# Interface edits in a minibinder against Helicobacter dihydroneopterin aldolase

Target, dihydroneopterin aldolase from Helicobacter: MTLLLQNLSLKAIIGILPQEREIPQEIIIDGEFSYEYKGEYLNYVEIVEFLKSEIEGNSYGLLEEALEDLREKIQAQFPSLTHFTLSIKKPEILSDCIVGAKISV

Starting binder: NNSSSGSSAARRERRERYPEILRRAYEEFERSGGLPERGERLAERELREAGDEKYYAPYLREFRRAIRELAAQ

The predicted pose of the binder on its target:
């Protein structure tokens, strides 16, 4: 069973520049969360609320660091997951493209 | 292994400490009239004093990239 998360939009403190530390910016989160069904469905609302809570509470610097920290925390919070992908994009930092990072487990 | 310098607590501490170092380096970049090397030298010196290159190198790389982009505008 795979849950899809597409285009989760958040305003967050993320990045290493002083203005990024002070002013929330839009980020776009995508993910796919796979688990073995054993009589219970994984609740995607719980994953969404967990991601929001962690990102708002941790003021991440590097996208890679954020993804590594979130990977560890997602694995701990949702131990039924067998595989997942997670990406964070920063659509506001370049005028002609959207850049981001992705982690796969 | 993740139990010493790679632990969740160690990552959290670096996540809090390194941006503060980079804030001071950014101020030096600005005080110099936008000279990236001035900010980069201060950033590298203080990051090296705070931790191992394995952990601070990604922060320094991103900082250098970002202020050089700003200086080119």
């Amino acid at each position: 069973m795979t849950l899809l998360l597409q285009n989760l939009s958040l305003k967050a403190i993320i990045g290493i520049l002083p203005q990024e530390r002070e002013i929330p910016q839009e980020i776009i989160i995508d993910g796919e969360f796979s688990y073995e069904y054993k009589g219970e469905y994984l609740n995607y609302v719980e994953i969404v609320e967990f991601l929001k809570s962690e990102i708002e509470g941790n003021s991440y610097g590097l996208l890679e660091e954020a993804l590594e920290d979130l990977r560890e925390k997602i694995q701990a919070q949702f131990p039924s997951l067998t595989h997942f992908t997670l990406s964070i994009k920063k659509p506001e930092i370049l005028s002609d493209c959207i850049v981001g990072a992705k982690i796969s487990v | 292994n993740n139990s010493s310098s790679g632990s969740s607590a160690a990552r959290r501490e670096r996540r809090e400490r390194y941006p503060e170092i980079l804030r001071r380096a950014y101020e030096e970049f600005e005080r110099s009239g936008g000279l990236p090397e001035r900010g980069e030298r201060l950033a590298e010196r203080e990051l090296r004093e705070a931790g191992d290159e394995k952990y601070y190198a990604p922060y320094l790389r991103e900082f250098r990239r970002a202020i050089r982009e700003l200086a080119a505008q």

All structures are modelled, and every binding outcome is a prediction drawn from them, not a measurement.

## Helix 1 arginines and the periphery

The first variant combines binder edits Arg11→Trp and Arg23→Tyr in helix 1. Arg11 forms a salt bridge with target Glu72, and Arg23 grazes target Pro18. What the pair does is reduce predicted binding. The model cannot place the variant reliably, so contacts offer no explanation. The starting design remains the parent, the best design so far, on which each new variant is built.

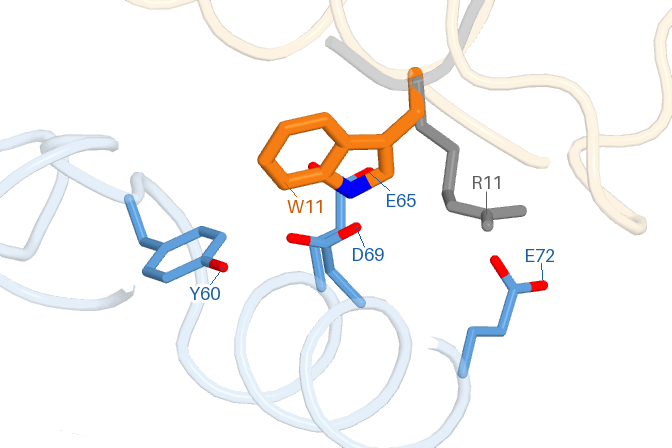
Arg11→Trp near target Tyr60, Glu65, Asp69 and Glu72, with the old side chain gray, the new one orange and target residues blue. The close-ups each come from a single predicted structure, whose polar contacts are dashed; some don't hold up in repeat predictions, and the text doesn't count them.

Glu40→Val alters a helix 2 residue without lasting target contact, while Leu70→Ile alters a helix 3 residue that brushes target Leu17. With both edits, the binder is predicted to hold the target more firmly. Val40 stays off the interface, and Ile70 skims target Leu17 and Gln19. Elsewhere, binder Arg11, Pro19 and Phe63 gain contacts with target Asp69, Arg21 and Leu17, respectively. The helices may seat better, though neither edit can be credited alone. Both are carried forward.

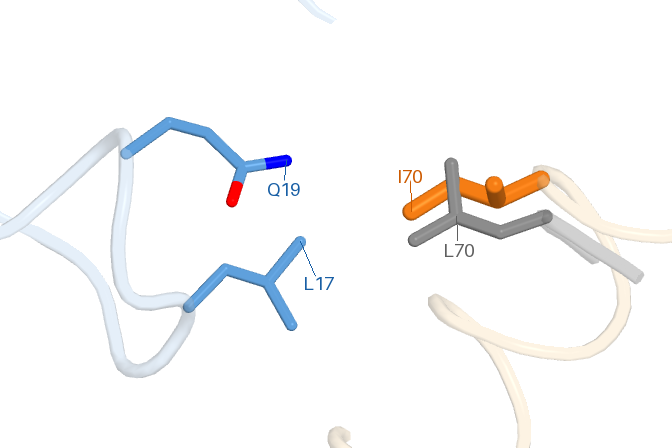
Leu70→Ile beside target Leu17 and Gln19.

## Around target Ile16, Leu17 and Glu65

Tyr59→His replaces a helix 3 ring that lies against target Ile16, Leu62 and Glu65 and hydrogen-bonds to that glutamate. The effect on predicted binding is strongly negative, and the parent stands. No dependable binding mode emerges; the smaller, more polar histidine may cover the aliphatic side chains poorly.

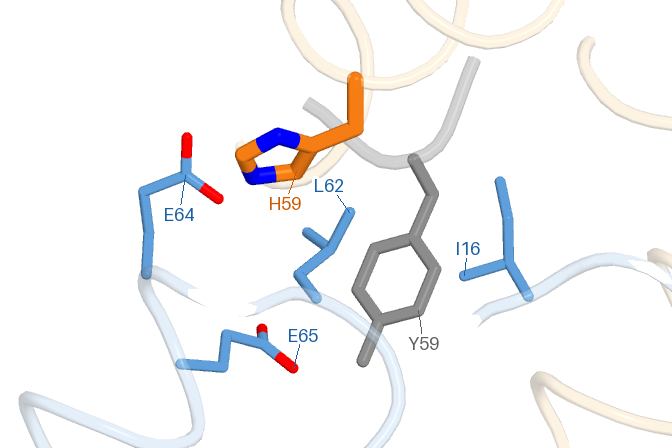
Tyr59→His laid onto the parent's pose, with target Ile16, Leu62, Glu64 and Glu65.

Leu22→Pro changes a helix 1 residue resting on target Ile16. Following this edit, the modelled complex is far less stable, and leucine stays. The variant's placement is uncertain. Proline lacks both leucine's reach and a backbone amide hydrogen, so it could cost packing and disturb the helix.

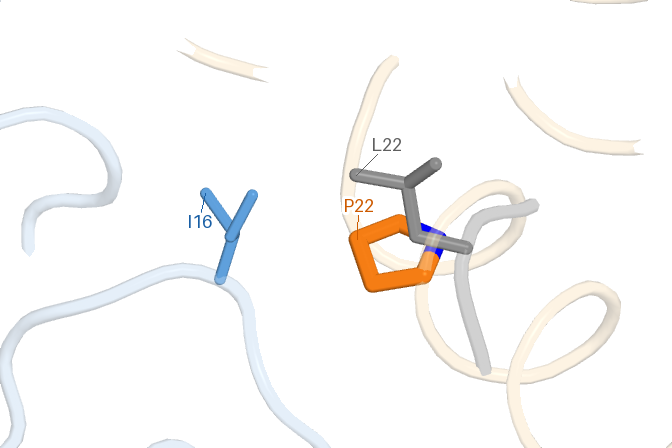
Leu22→Pro beside target Ile16.

Arg11→Asn is paired with Tyr55→Lys in helix 3. In the parent, Arg11 bridges to target Asp69 and Glu72, and Tyr55 lightly contacts target Glu65. What these edits do is weaken predicted binding, and neither is kept. Neither new residue engages the target steadily. Binder Arg15 also loses a hydrogen bond to target Asn58, and binder Pro19 leaves target Arg21. Any of these losses may contribute.

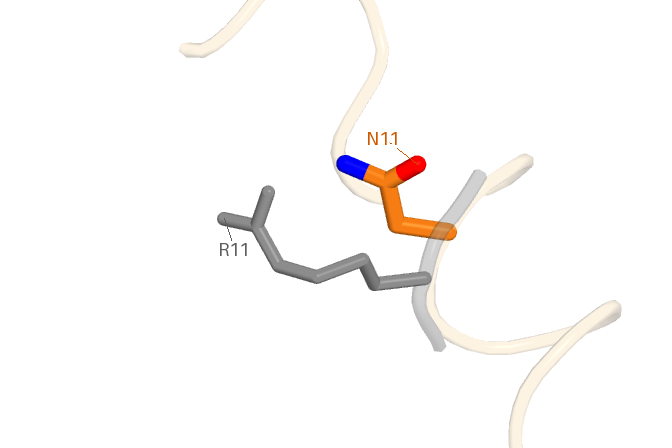
Arg11→Asn with the parent laid onto the new pose and no target residue close enough to draw.

Leu22→Gly returns to the helix 1 contact with target Ile16. With glycine, the binder is expected to hold the target much less firmly, so the parent is retained. The model finds no convincing arrangement. Glycine and proline both remove hydrophobic bulk and both suit helices poorly, so the two explanations cannot be separated.

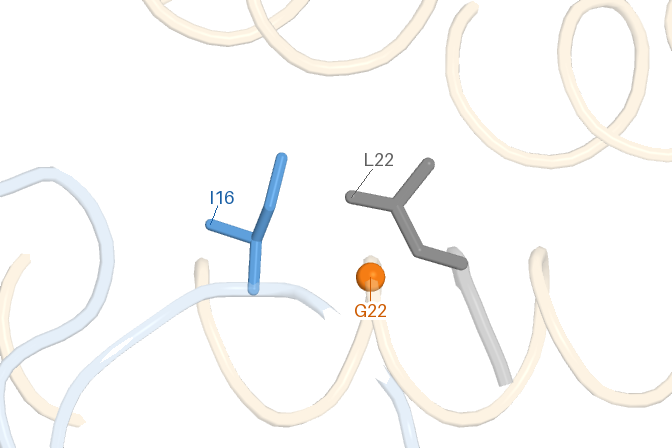
Leu22→Gly beside target Ile16.

Phe63→Tyr and Ala66→Ile alter two helix 3 residues that both meet target Leu17. Their joint effect on computed binding is strongly negative, and both are dropped. The bound geometry is unresolved. A buried hydroxyl or a β-branched side chain in the helix might be responsible, but neither is tested alone.

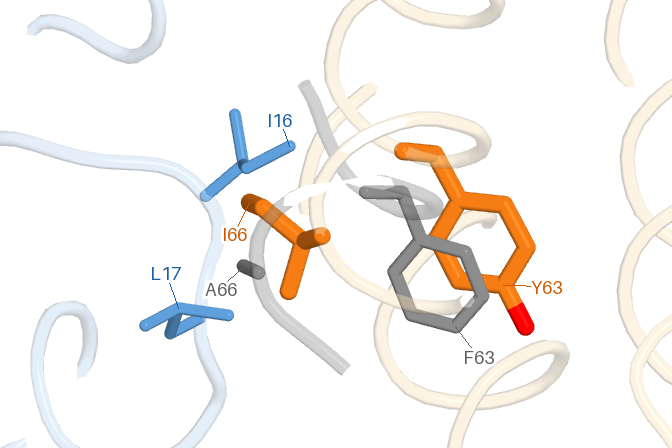
Phe63→Tyr and Ala66→Ile with target Ile16 and Leu17.

Tyr59→Lys exchanges the ring that contacts target Ile16, Leu62 and Glu65 for a flexible cation. Following the edit, the complex is predicted to be far less stable, and tyrosine remains. No reliable placement is found. A possible charge pair with target Glu65 apparently cannot substitute for aromatic packing.

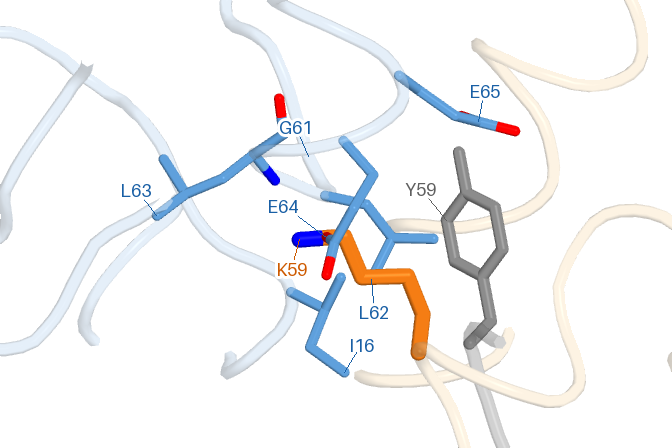
Tyr59→Lys laid onto the parent's pose, with target Ile16, Leu62, Glu65 and their neighbours.

Ala66→Leu enlarges the small helix 3 side chain facing target Leu17. What this edit does is boost predicted binding, and the variant becomes the parent. Leu66 reaches both Leu17 and Leu94 of the target, plausibly filling hydrophobic space that alanine leaves open. Binder Arg23 gains a salt bridge to target Glu22 and binder Gln73 a hydrogen bond to target Ser95, although binder Glu69 now approaches the like-charged target Asp96.

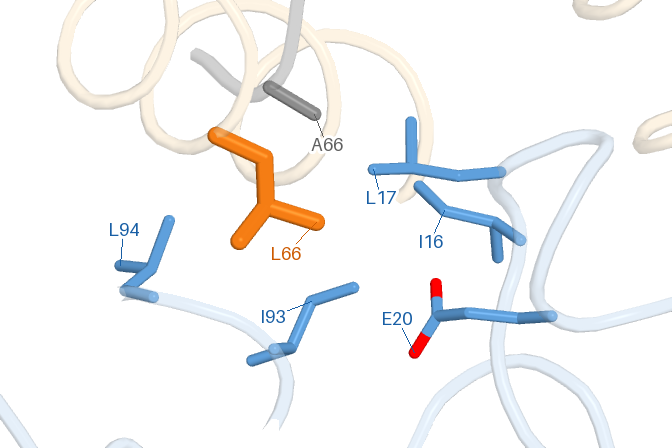
Ala66→Leu among target Ile16, Leu17, Glu20, Ile93 and Leu94.

Tyr59→Phe removes the hydroxyl that bonds to target Glu65. With phenylalanine, the modelled binder holds the target less firmly, and the edit is set aside. The ring still meets target Ile16, Leu62 and Glu65, but the hydrogen bond is gone, as is the bridge from binder Arg23 to target Glu22. The hydroxyl therefore seems to add something beyond packing.

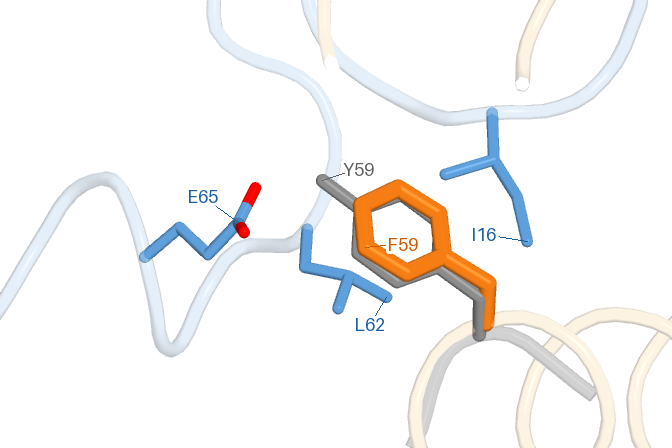
Tyr59→Phe with target Ile16, Leu62 and Glu65.

Tyr59→His recurs, now in the parent carrying Leu66, where tyrosine still contacts target Ile16, Leu62 and Glu65. Its effect on predicted binding is negative, and it is not adopted. His59 keeps target Leu62 and a hydrogen bond to target Glu65 but no longer reaches target Ile16; binder Arg15 also loses a bond to target Asn58. Together with the phenylalanine result, this suggests that the site wants both a large ring and a hydrogen-bond donor.

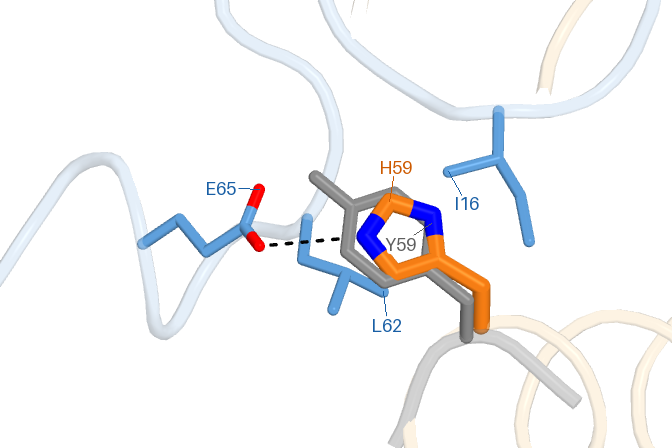
Tyr59→His with target Ile16, Leu62 and Glu65.

## The helix 1 face and the edge near target Gln19

Arg11→Lys accompanies Arg23→Phe. Arg11 pairs with target Asp69 and Glu72, while Arg23 lies on target Pro18 and pairs with target Glu22. Following these edits, the computed complex is far less stable, and both arginines stay. Lys11 bridges only to target Glu72, and Phe23 touches target Pro18 and Glu22 without charge pairing. Binder Arg15 trades the backbone of target Asn58 for target Asp69, binder Phe63 leaves target Leu17, and binder Leu66 gains target Ile16. The cost may reflect this wider rearrangement.

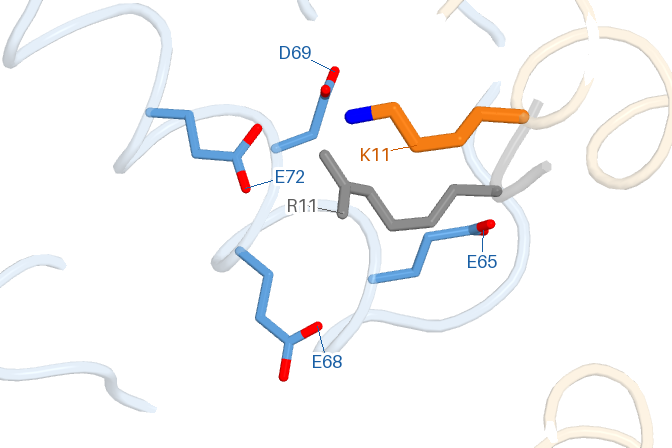
Arg11→Lys near target Glu65, Glu68, Asp69 and Glu72.

Ile70→Gln puts an amide where helix 3 makes glancing contact with target Leu17, Gln19 and Leu94. What the edit does is reduce predicted binding, so isoleucine is kept. Gln70 still skims target Leu17 and Gln19 but not Leu94, and binder Arg11 picks up target Glu68. These small changes explain little, though a nonpolar residue may better shelter the neighbouring leucines.

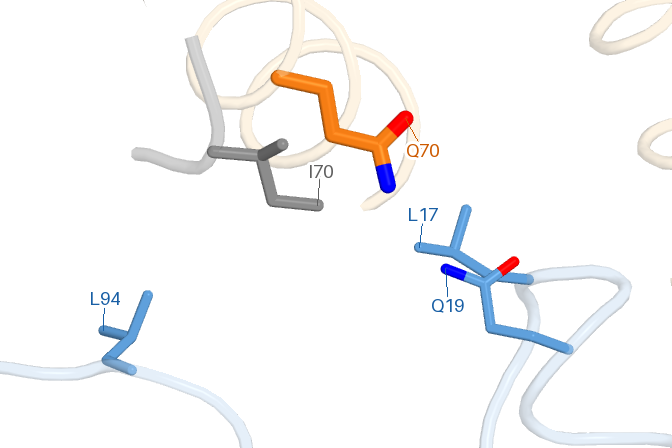
Ile70→Gln with target Leu17, Gln19 and Leu94.

Pro19→Leu replaces a helix 1 proline lying against target Arg21. With leucine, the binder is predicted to hold the target more firmly, and the edit is carried forward. Leu19 retains target Arg21 and adds target Ile16, which binder Leu66 now also reaches. Added hydrophobic burial, and perhaps a more regular helix, seem to outweigh several costs: binder Arg11 loses its salt bridges, and binder Arg15 loses a bond to target Asn58 while nearing the like-charged target Arg21.

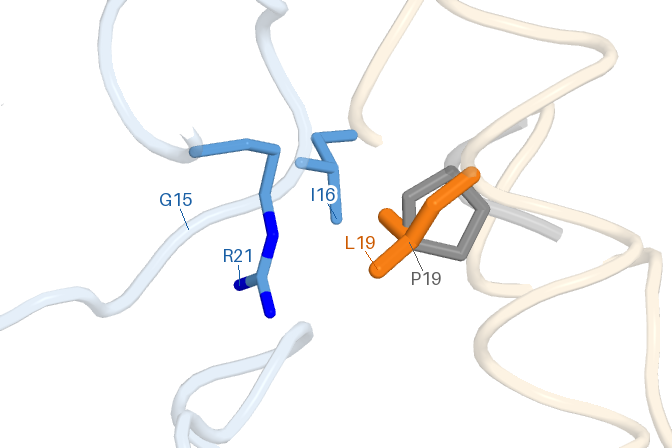
Pro19→Leu beside target Gly15, Ile16 and Arg21.

## The helix 3 flank and the chain ends

Glu62→Trp and Glu69→Gly replace two helix 3 acids. Glu62 lies along target Ile16 and Leu62, and Glu69 rests on target Leu94, near target Asp96. The effect on modelled binding is strongly negative, and the parent stands. Trp62 contacts target Leu62, Glu64 and Val99 but loses target Ile16, while Gly69 hardly reaches target Leu94. Binder Gln73 loses its bond to target Ser95, although binder Arg11 regains its bridges. Either the ring's bulk or glycine's flexibility could be at fault.

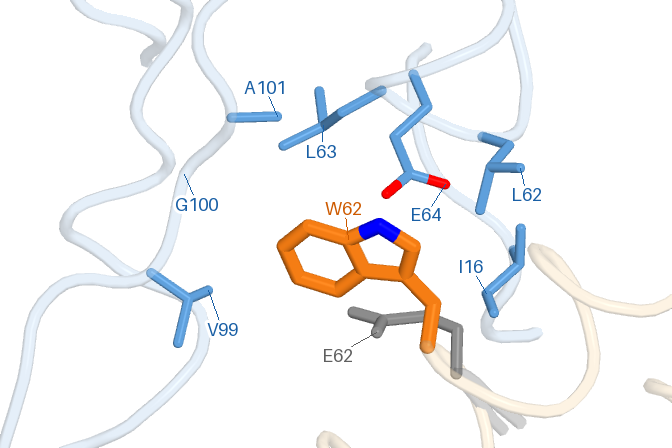
Glu62→Trp with target Ile16, Leu62, Glu64, Val99 and their neighbours.

Gln73→Met changes the binder's C-terminal residue, which touches and hydrogen-bonds to target Ser95. Following the edit, the predicted complex is about equally stable, and the parent is retained. Met73 makes no persistent contact, while binder Arg11 recovers its bridge to target Asp69. The terminal hydrogen bond may be worth little, or its loss may be offset.

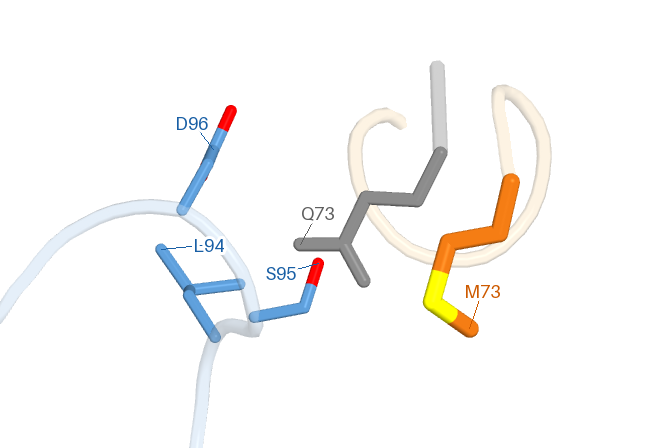
Gln73→Met near target Leu94, Ser95 and Asp96.

Glu62→Tyr, made alone, alters the side chain lying along target Ile16 and Leu62. What it does is sharply reduce predicted binding, and glutamate stays. Tyr62 keeps those contacts and adds a hydrogen bond to target Lys90, and binder Arg11 regains its bridges, so the contacts do not readily explain the drop. Binder Phe63 does shift from target Leu17 to Ile16, hinting that a bulky ring at binder position 62 disturbs nearby packing.

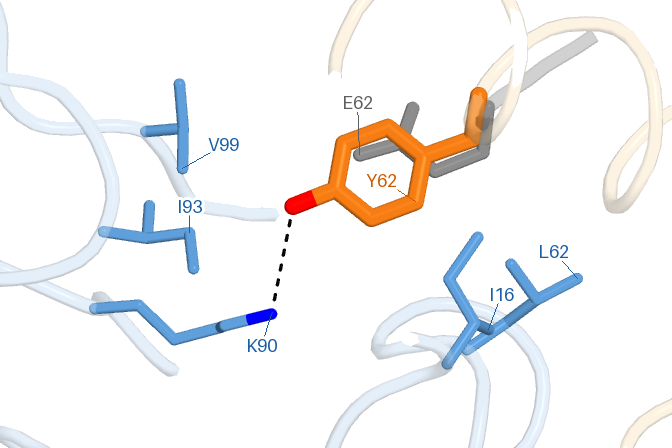
Glu62→Tyr among target Ile16, Leu62, Lys90, Ile93 and Val99.

Arg12→Leu in helix 1 is combined with Glu69→Ala. Arg12 only brushes target Asn58, and Glu69 sits on target Leu94 close to target Asp96. With these edits, the binder is expected to hold the target more firmly, and both enter the parent. Leu12 has no sustained contact, while Ala69 keeps target Leu94 without the like-charge approach. Binder Arg11 regains target Asp69, and binder Leu66 loses target Ile16. Relief of repulsion by a helix-favoring residue is plausible, but neither edit is isolated.

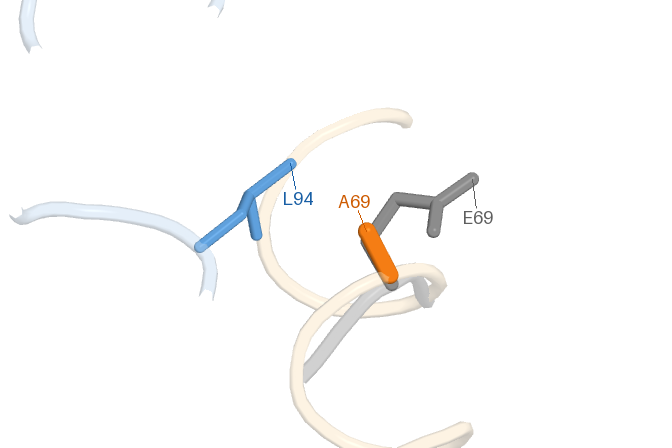
Glu69→Ala beside target Leu94.

Asn2→Tyr alters a residue in the binder's N-terminal loop that has no regular target partner. The effect on predicted binding is essentially neutral, and the edit is not kept. Tyr2 just grazes target Glu72, probably too loosely to matter.

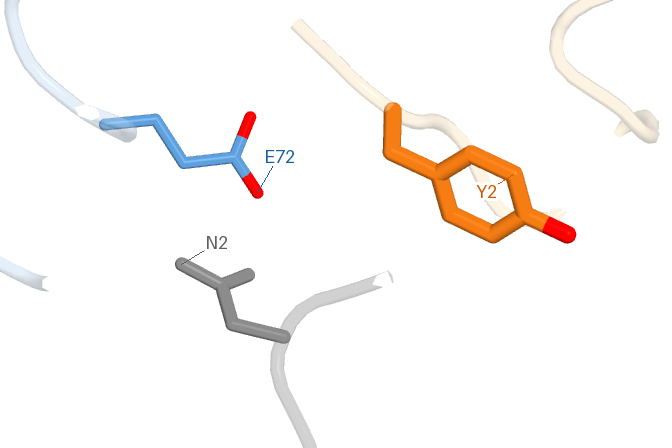
Asn2→Tyr near target Glu72, with the parent laid onto the new pose.

## The whole interface

The best design carries Arg12→Leu, Pro19→Leu, Glu40→Val, Ala66→Leu, Glu69→Ala and Leu70→Ile. Its predicted binding is far better than that of the starting design, and its interface is modelled with confidence.

Final binder: NNSSSGSSAARLERRERYLEILRRAYEEFERSGGLPERGVRLAERELREAGDEKYYAPYLREFRRLIRAIAAQ

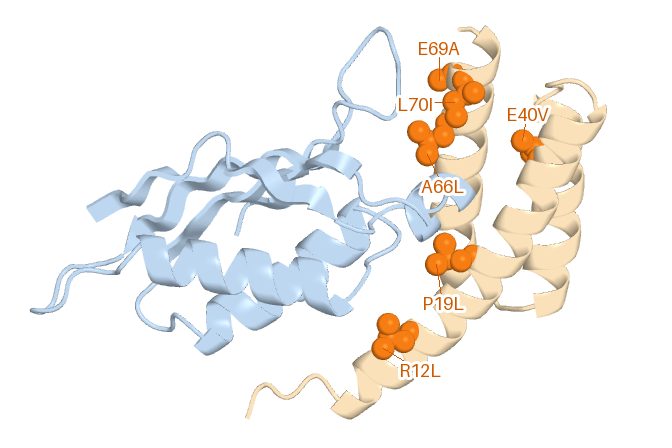
The final complex, with the target pale blue, the binder pale orange and side chains that differ from the start as orange spheres.

The predictions favor hydrophobic cover of the target's Ile16–Leu17 loop and nearby Leu94. Binder Leu19 and Leu22 meet target Ile16, while binder Tyr26 (never varied), Phe63 and Leu66 meet target Leu17. The leucines at binder positions 19 and 66 each help as single edits. Position 59 favors tyrosine over phenylalanine, histidine and lysine, apparently because it both covers target Ile16 and Leu62 and hydrogen-bonds to target Glu65.

At the binder's rim, the predictions favor isoleucine over glutamine at 70 and, tentatively, a small neutral residue at 69. Every variant replacing Arg11, with or without Arg23, fares worse, but each contains a second edit, and individual salt bridges track the outcomes poorly. The chain ends seem indifferent to the edits tried. The changes to avoid are proline or glycine at 22, large aromatic rings at 62, and Tyr63 combined with Ile66.